User: The target is a GntR family transcriptional regulator from Bacillales.

Target sequence: MLELTPNLNVNSKKALYVQLYEYIKKEIKDGSIVPFTKLPAKRKLAIHLQVSKNTVEAAYEQLLAEGYIESISRKGYFVCKIEQMLFCMQD

Starting binder: SRRALRELLRGLAALEREVRRRKAAGEDNERILQDFLRASERALARVMRKFPGLSERDRKELTLETYKAQRRAMILLAPDDEDADAQ

The two are predicted to dock like this:
């Protein structure tokens, strides 16, 4: 199972959901989380990180909107294959 | 070229048939997926070596078709998750 270990800071100017989103985005772009990896269900991640479900929902929604992950009905959230060359080739 | 694409698609189709056979045989889905991801990358590399004069556009097309096959395999092999659609 994928284990996420962000260093969330409740005293930061950044909202917790932004911190979580940036952590996951960086891990995907760095290759630490590889394509086709299943992310934890929102409820389970919220319990694990001791944050609200709304915090995880907001982070996942932004990752979805930017194409880093996709939702597959009844199966969960999965990391997309981000090809730096493919994105550049579209310009 | 069209020959390189046809050869890749034939190889990917054979790998996809193996995925379905192994799944039907009750093998571990994560192992099947990881084996498919590795084998499909090797199939792509083999076609790239066999057809070294491919244009950049042709190489992108081969890469995209490989990704599409990998995504199909991931969807087929991923287990249902009762928490997946929770609000």
């Amino acid at each position: 199972m994928l284990e996420l270990t962000p260093n969330l800071n409740v005293n930061s100017k950044k909202a917790l959901y932004v911190q979580l989103y940036e952590y996951i985005k960086k891990e995907i772009k760095d290759g630490s989380i590889v394509p086709f990896t299943k992310l934890p269900a929102k409820r389970k991640l919220a319990i694990h990180l001791q944050v609200s479900k709304n915090t995880v929902e907001a982070a996942y929604e932004q990752l979805l909107a930017e194409g880093y992950i996709e939702s597959i009905s009844r199966k969960g959230y999965f990391v997309c294959k981000i090809e730096q060359m493919l994105f550049c080739m579209q310009d | 070229s069209r020959r390189a694409l046809r050869e890749l698609l034939r190889g990917l189709a054979a790998l996809e048939r193996e995925v379905r056979r192994r799944k039907a045989a009750g093998e571990d889905n994560e192992r099947i997926l990881q084996d498919f991801l590795r084998a499909s990358e090797r199939a792509l590399a083999r076609v790239m070596r066999k057809f070294p004069g491919l244009s950049e556009r042709d190489r992108k097309e081969l890469t995209l078709e490989t990704y599409k096959a990998q995504r199909r395999a991931m969807i087929l092999l991923a287990p249902d998750d009762e928490d997946a659609d929770a609000q």

Reply: All structures and binding effects discussed here are computed predictions, not experimental findings.

User: The first trial is A84L, in the binder's tail loop, where alanine rests against target R74 and K75. Is the variant predicted to bind more strongly than its parent, the starting design?

Reply: No, it is predicted to be weaker, so the parent stays. L84 finds no steady contact, although binder D85 gains a salt bridge with target K53. The spot probably suits a small side chain.

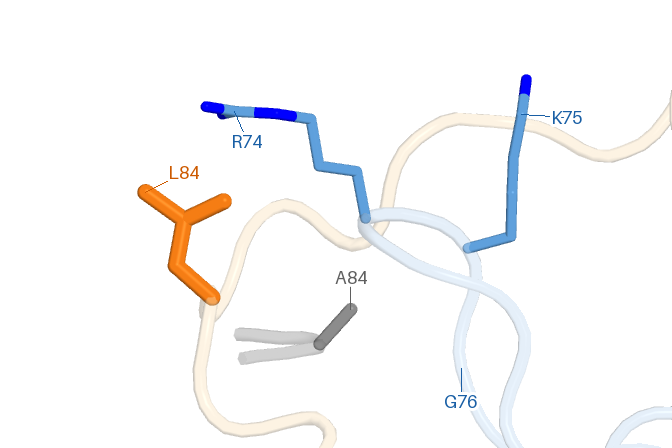
A84L beside target R74, K75 and G76, with the old side chain gray, the new one orange and target residues blue. Each close-up shows one of several predicted models, with close polar atoms joined by dashes; the text follows the consensus of the predictions, so the two can differ.

User: Next come A78M and D80E, in the same loop. A78 touches target K75 and F78 and hydrogen-bonds to K75 through its backbone, while D80 forms a salt bridge with K75. Is this a worse binder than the parent?

Reply: Yes, it is predicted to bind worse. M78 keeps the hydrogen bond and F78 but no longer lies against K75, and E80 leans on target R74 without a salt bridge. Weaker engagement of K75 may be the cost, though the substitutions are not separated here.

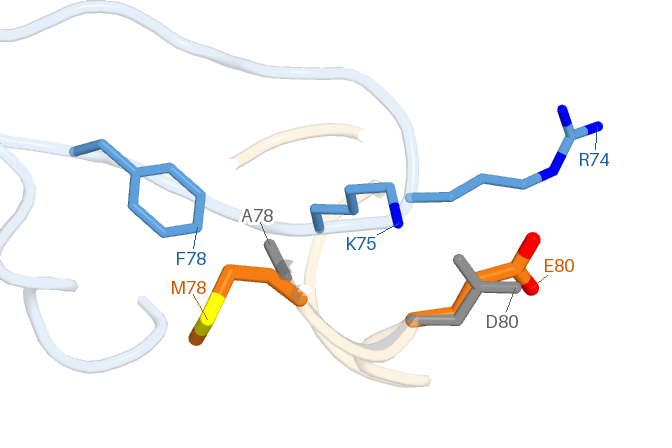
A78M and D80E with target R74, K75 and F78.

User: Binder Q70, in helix 3, touches target F36 and hydrogen-bonds to K81. If I'm considering ordering Q70E, should I expect better or worse binding?

Reply: Neither, it is predicted to be about the same, and the parent stays. The glutamate still touches F36 and turns the hydrogen bond into a salt bridge. Either polar group seems to suit the lysine.

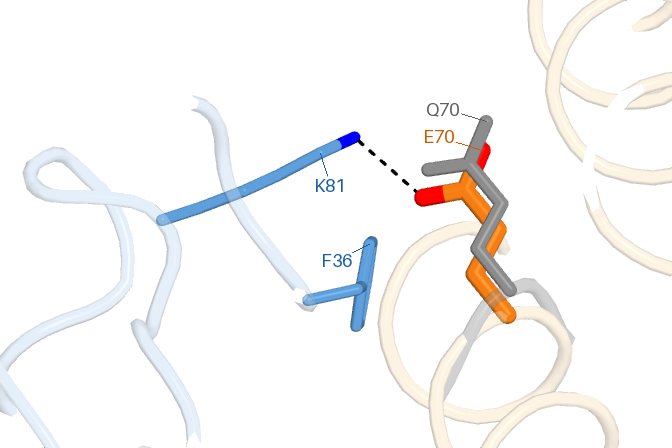
Q70E with target F36 and K81.

User: Binder L37, in helix 2, touches target F36. Binder D81 lies against target K38 and K75, with a salt bridge to K38 and a backbone hydrogen bond to R74. Could L37I with D81N boost affinity?

Reply: No, the pair likely reduces predicted binding. The pose shifts, and although I37 still meets F36 and N81 keeps K75 and the backbone bond, K38 is lost. Removing the charge that pairs with K38 is a plausible cause, but it is not tested alone.

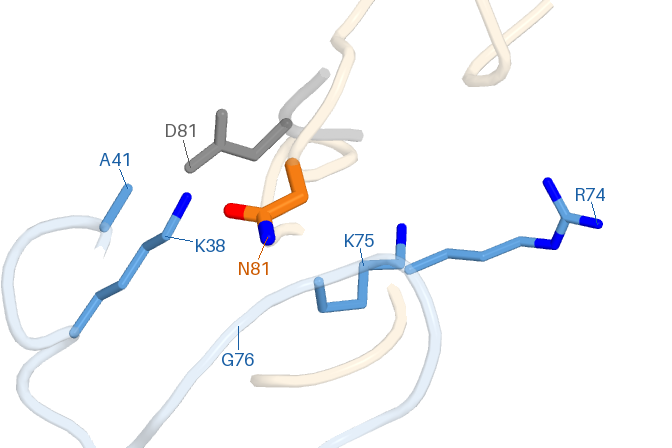
D81N with target K38, R74 and K75.

User: Binder A86, near the end of the tail, only grazes target K53. True or false: A86N changes predicted binding very little.

Reply: True, and the parent is kept. N86 has no steady partner, so this position probably contributes little with either residue.

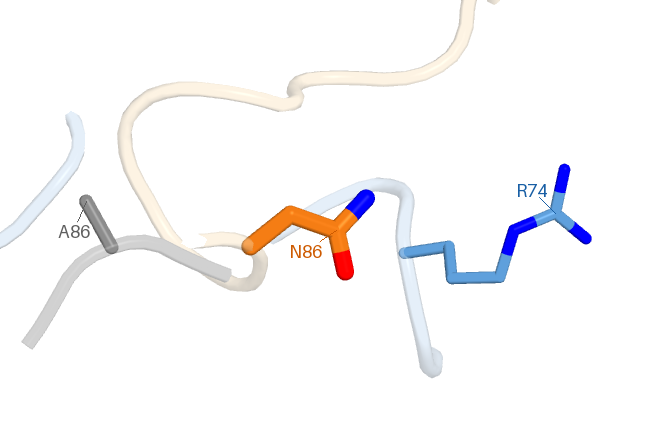
A86N near target R74, with the old binder laid onto the new pose.

User: Back to binder A84, against target R74 and K75. Is the A84Q variant a stronger binder than the parent?

Reply: No, weaker in the prediction. Glutamine, like leucine, makes no steady contact, and binder Q70 loses its hydrogen bond to target K81. With both a polar and a hydrophobic replacement falling short, size looks like the problem.

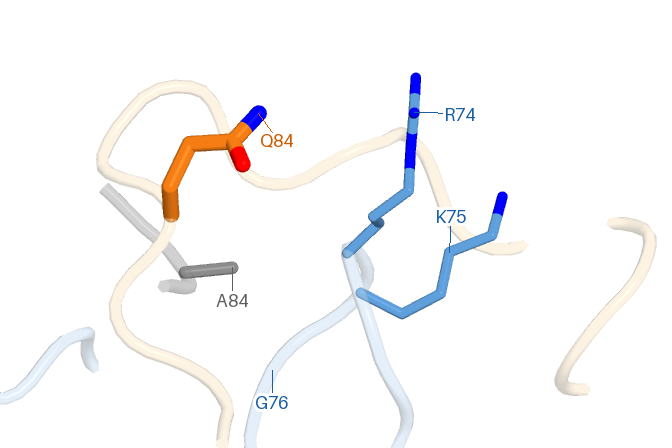
A84Q with target R74, K75 and G76.

User: In helix 3, binder Y67 lies against target F36 and K81, and binder M74 against F36, I72 and F78. Is the binder worse after Y67F and M74R?

Reply: Yes, it is predicted to bind far worse. No reliable pose emerges, so there are no new contacts to read. Arginine would bring a charge into a hydrophobic patch, a likely penalty, but losing the tyrosine hydroxyl could also matter.

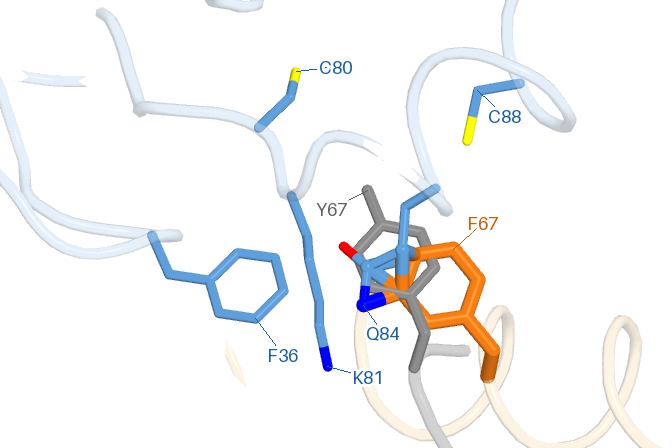
Y67F with target F36, K81, Q84 and C88.

User: Binder A78 touches target K75 and F78. Would A78K be worth ordering for better binding, or would it be worse?

Reply: Neither, predicted binding is about level, so the parent stands. K78 keeps the backbone hydrogen bond to K75 and the contact with F78. A backbone bond needs no particular side chain, which may explain the tolerance.

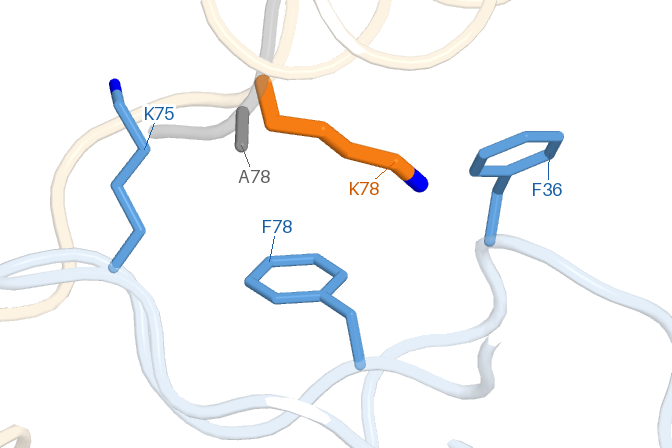
A78K with target F36, K75 and F78.

User: Binder R20, in helix 1, has no steady target contact, while M74 sits on target F36, I72 and F78. Could R20E with M74R boost binding?

Reply: No, predicted binding falls sharply, and the complex again has no dependable pose. M74R is common to both collapses, which suggests that the patch needs a nonpolar partner, although that substitution never appears alone.

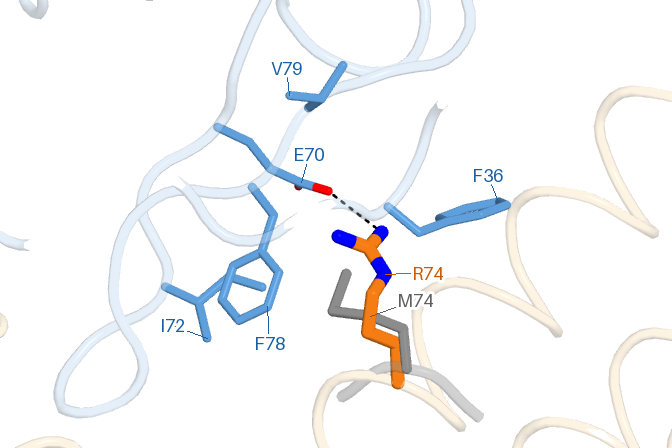
M74R with target F36, E70, I72 and F78.

User: Binder R71, in helix 3, forms a salt bridge with target E70, and binder P79 just brushes target R74 and K75. True or false: R71E with P79W changes binding very little.

Reply: False; predicted binding deteriorates greatly, with no trustworthy pose. Glutamate would face a like charge at target E70, and replacing proline with bulky tryptophan could reshape the loop. Either might be responsible.

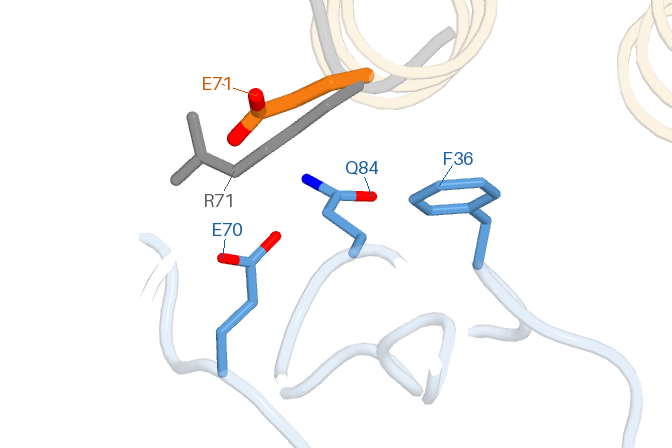
R71E with target F36, E70 and Q84.

User: Binder D80 has a salt bridge with target K75. Is the D80Y variant a stronger binder than the parent?

Reply: Yes, it is predicted to be stronger, and it becomes the new parent. Y80 lies against target R74 and K75, and binder D85 also settles against R74. An aromatic ring can cover the long stems of arginine and lysine and interact with their charges, which is probably worth more here than an exposed salt bridge.

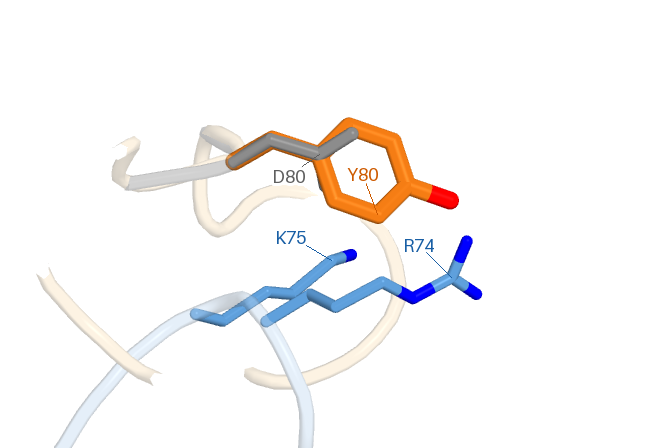
D80Y with target R74 and K75.

User: Binder G11, in helix 1, has no steady contact with the target. Is the binder worse after G11A?

Reply: No, it is predicted to bind about the same, and G11A is not kept. Alanine makes no contact either, though binder T63 now touches target Q84. Alanine generally favors helices more than glycine does, but no binding benefit shows.

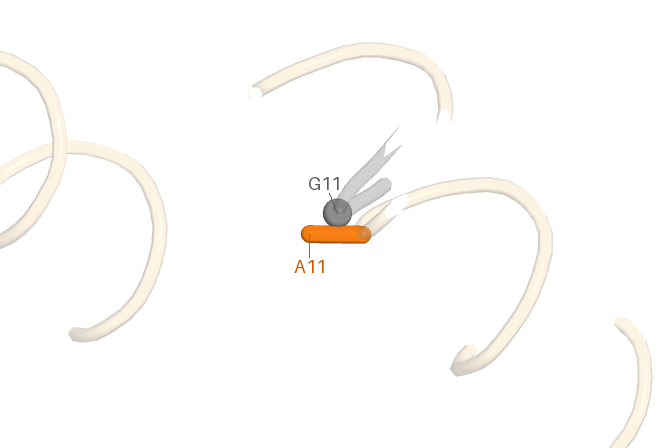
G11A, with no target residue close enough to draw.

User: Neither binder M48, in helix 2, nor T63, in helix 3, has a steady target contact in the parent. Before I order M48F with T63D, is it expected to bind better or worse?

Reply: Better; predicted binding improves, and both substitutions join D80Y in the parent. D63 hydrogen-bonds to target Q84, binder Y67 reaches target F87 and C88, and binder K68 meets F87, while binder Q70 loses its bond to K81. Helix 3 appears to engage the target's C-terminal helix more fully. F48 makes no steady contact but could act through the binder's fold, so neither substitution gets sole credit.

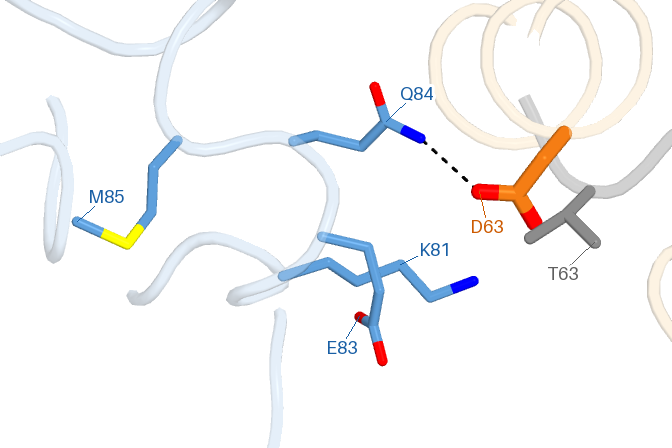
T63D with target K81, E83, Q84 and M85.

User: Binder E41, in helix 2, forms a salt bridge with target K81, and A84 rests on target R74 and K75. Could E41A with A84W boost affinity?

Reply: No, the prediction is for reduced binding, so the parent stays. A41 loses the bridge, while W84 spreads over target S73, R74, G76 and Y77 and leaves K75. The broader contact may not repay the lost bridge, or bulk at 84 may itself be costly, as the earlier trials there suggest.

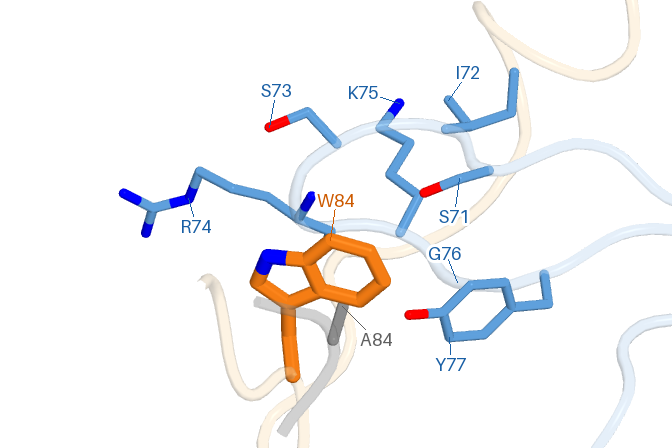
A84W with target S73, R74, K75, G76 and Y77.

User: Binder L37 touches target F36, and A78 touches target F78 and bonds to K75 through its backbone. True or false: L37I with A78M changes predicted binding very little.

Reply: True, and neither is kept. I37 and M78 preserve those same contacts. That points toward D80E and D81N as the costly members of the earlier pairs, though the parent has changed since then.

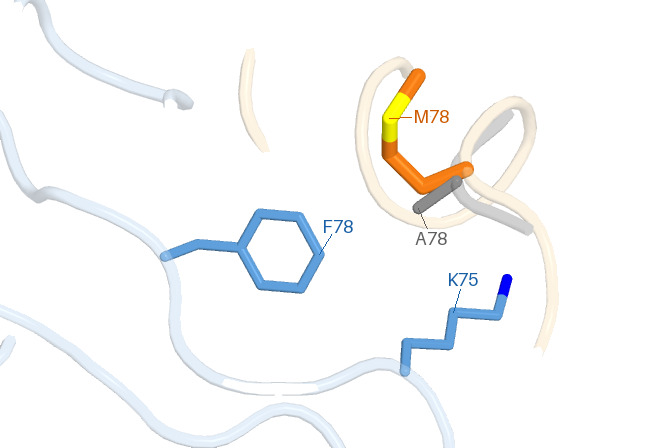
A78M with target K75 and F78.

User: G11A comes up on the current parent, where the binder's glycine still has no target partner. Is this variant stronger?

Reply: No, it is predicted to be equivalent, so glycine stays. A11 also sits away from the target, which probably explains why it makes no difference in either parent.

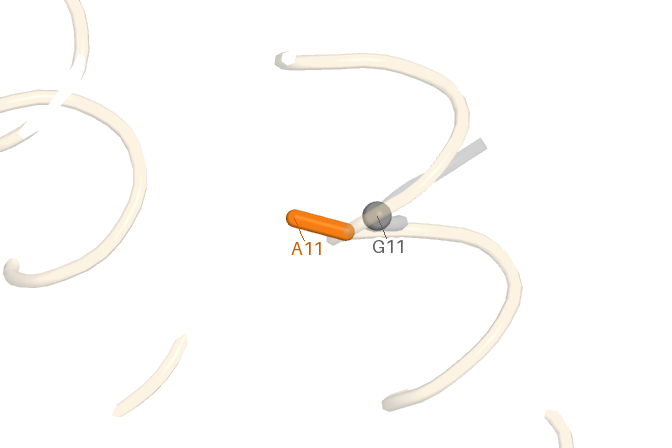
G11A in the current parent, with no target residue near enough to show.

User: Binder S40, in helix 2, has no steady contact, and Y80 lies against target R74 and K75. Is the binder worse after S40A and Y80D?

Reply: Yes, it is predicted to bind far worse. A40 makes no contact, and D80 forms salt bridges with both R74 and K75. Yet binder I75, A78 and D81 lose their packing against target I72, F78 and K75, respectively, and binder D63 comes near the like charge of target E83. Given the gain from D80Y alone, losing the ring is the likelier cause, though S40A may contribute.

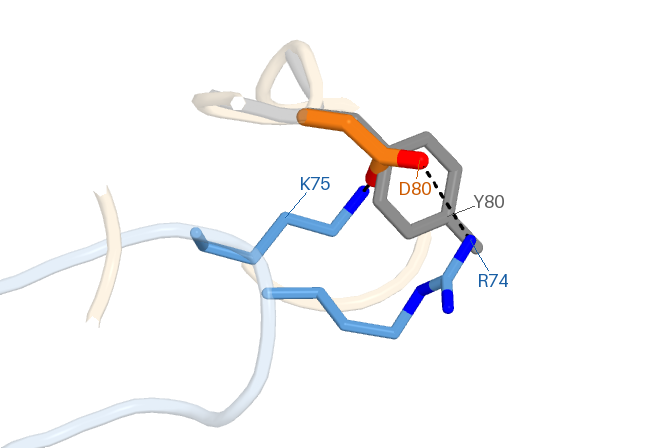
Y80D with target R74 and K75.

User: Binder L37 and Q70 both touch target F36. Should I expect better or worse binding if I order L37I with Q70L?

Reply: Worse; predicted binding drops steeply, and no convincing pose is found. L37I is tolerated alongside A78M, so suspicion falls on Q70L. Glutamine and glutamate both work there, suggesting a need for a polar group near target K81.

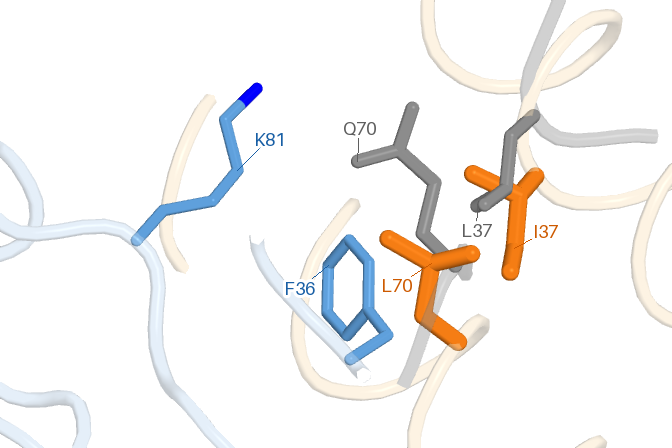
Q70L and L37I with target F36 and K81.

User: Which design is best overall?

Reply: The one carrying M48F, T63D and D80Y. It is predicted to bind far better than the start, with a confidently modelled interface.

Final binder: SRRALRELLRGLAALEREVRRRKAAGEDNERILQDFLRASERALARVFRKFPGLSERDRKELDLETYKAQRRAMILLAPYDEDADAQ

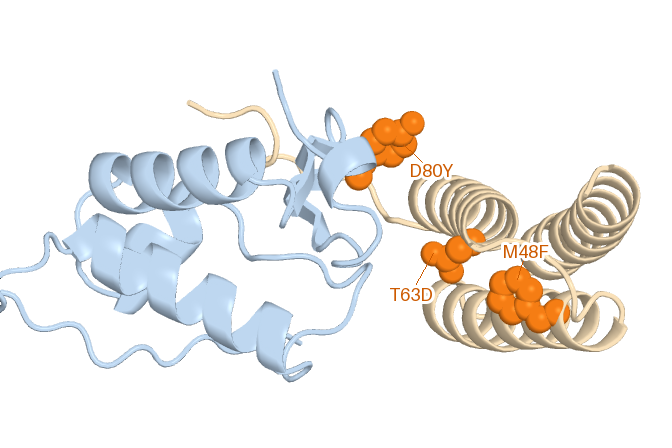
The whole final complex, with the target pale blue, the binder pale orange and the side chains that differ from the start as orange spheres.

User: What does this target want from a binder?

Reply: The predictions favor nonpolar cover for target F36, I72 and F78, supplied mainly by binder L37, Y67, M74 and I75. Around that patch they favor polar partners: binder E41 for target K81, R71 for target E70, and glutamine or glutamate at binder 70. Helix 3 extends the interface, with D63 bonding to target Q84 and L64, Y67 and K68 meeting target F87.

In the binder's tail, the best-supported preference is tyrosine at 80, against target R74 and K75, followed by a small residue at 84. Binder D81 pairs with target K38, and D83 with R43 and K44, though D83 is never varied. Binder positions 11, 78 and 86 tolerate the replacements tried.

The predictions argue against enlarging binder 84 or choosing an acid at 80 just because its neighbors on the target are basic. On the less certain evidence of paired substitutions, they also disfavor a charge at binder 74, leucine at 70, reversing the charge at 71, and removing the acids at 41 and 81.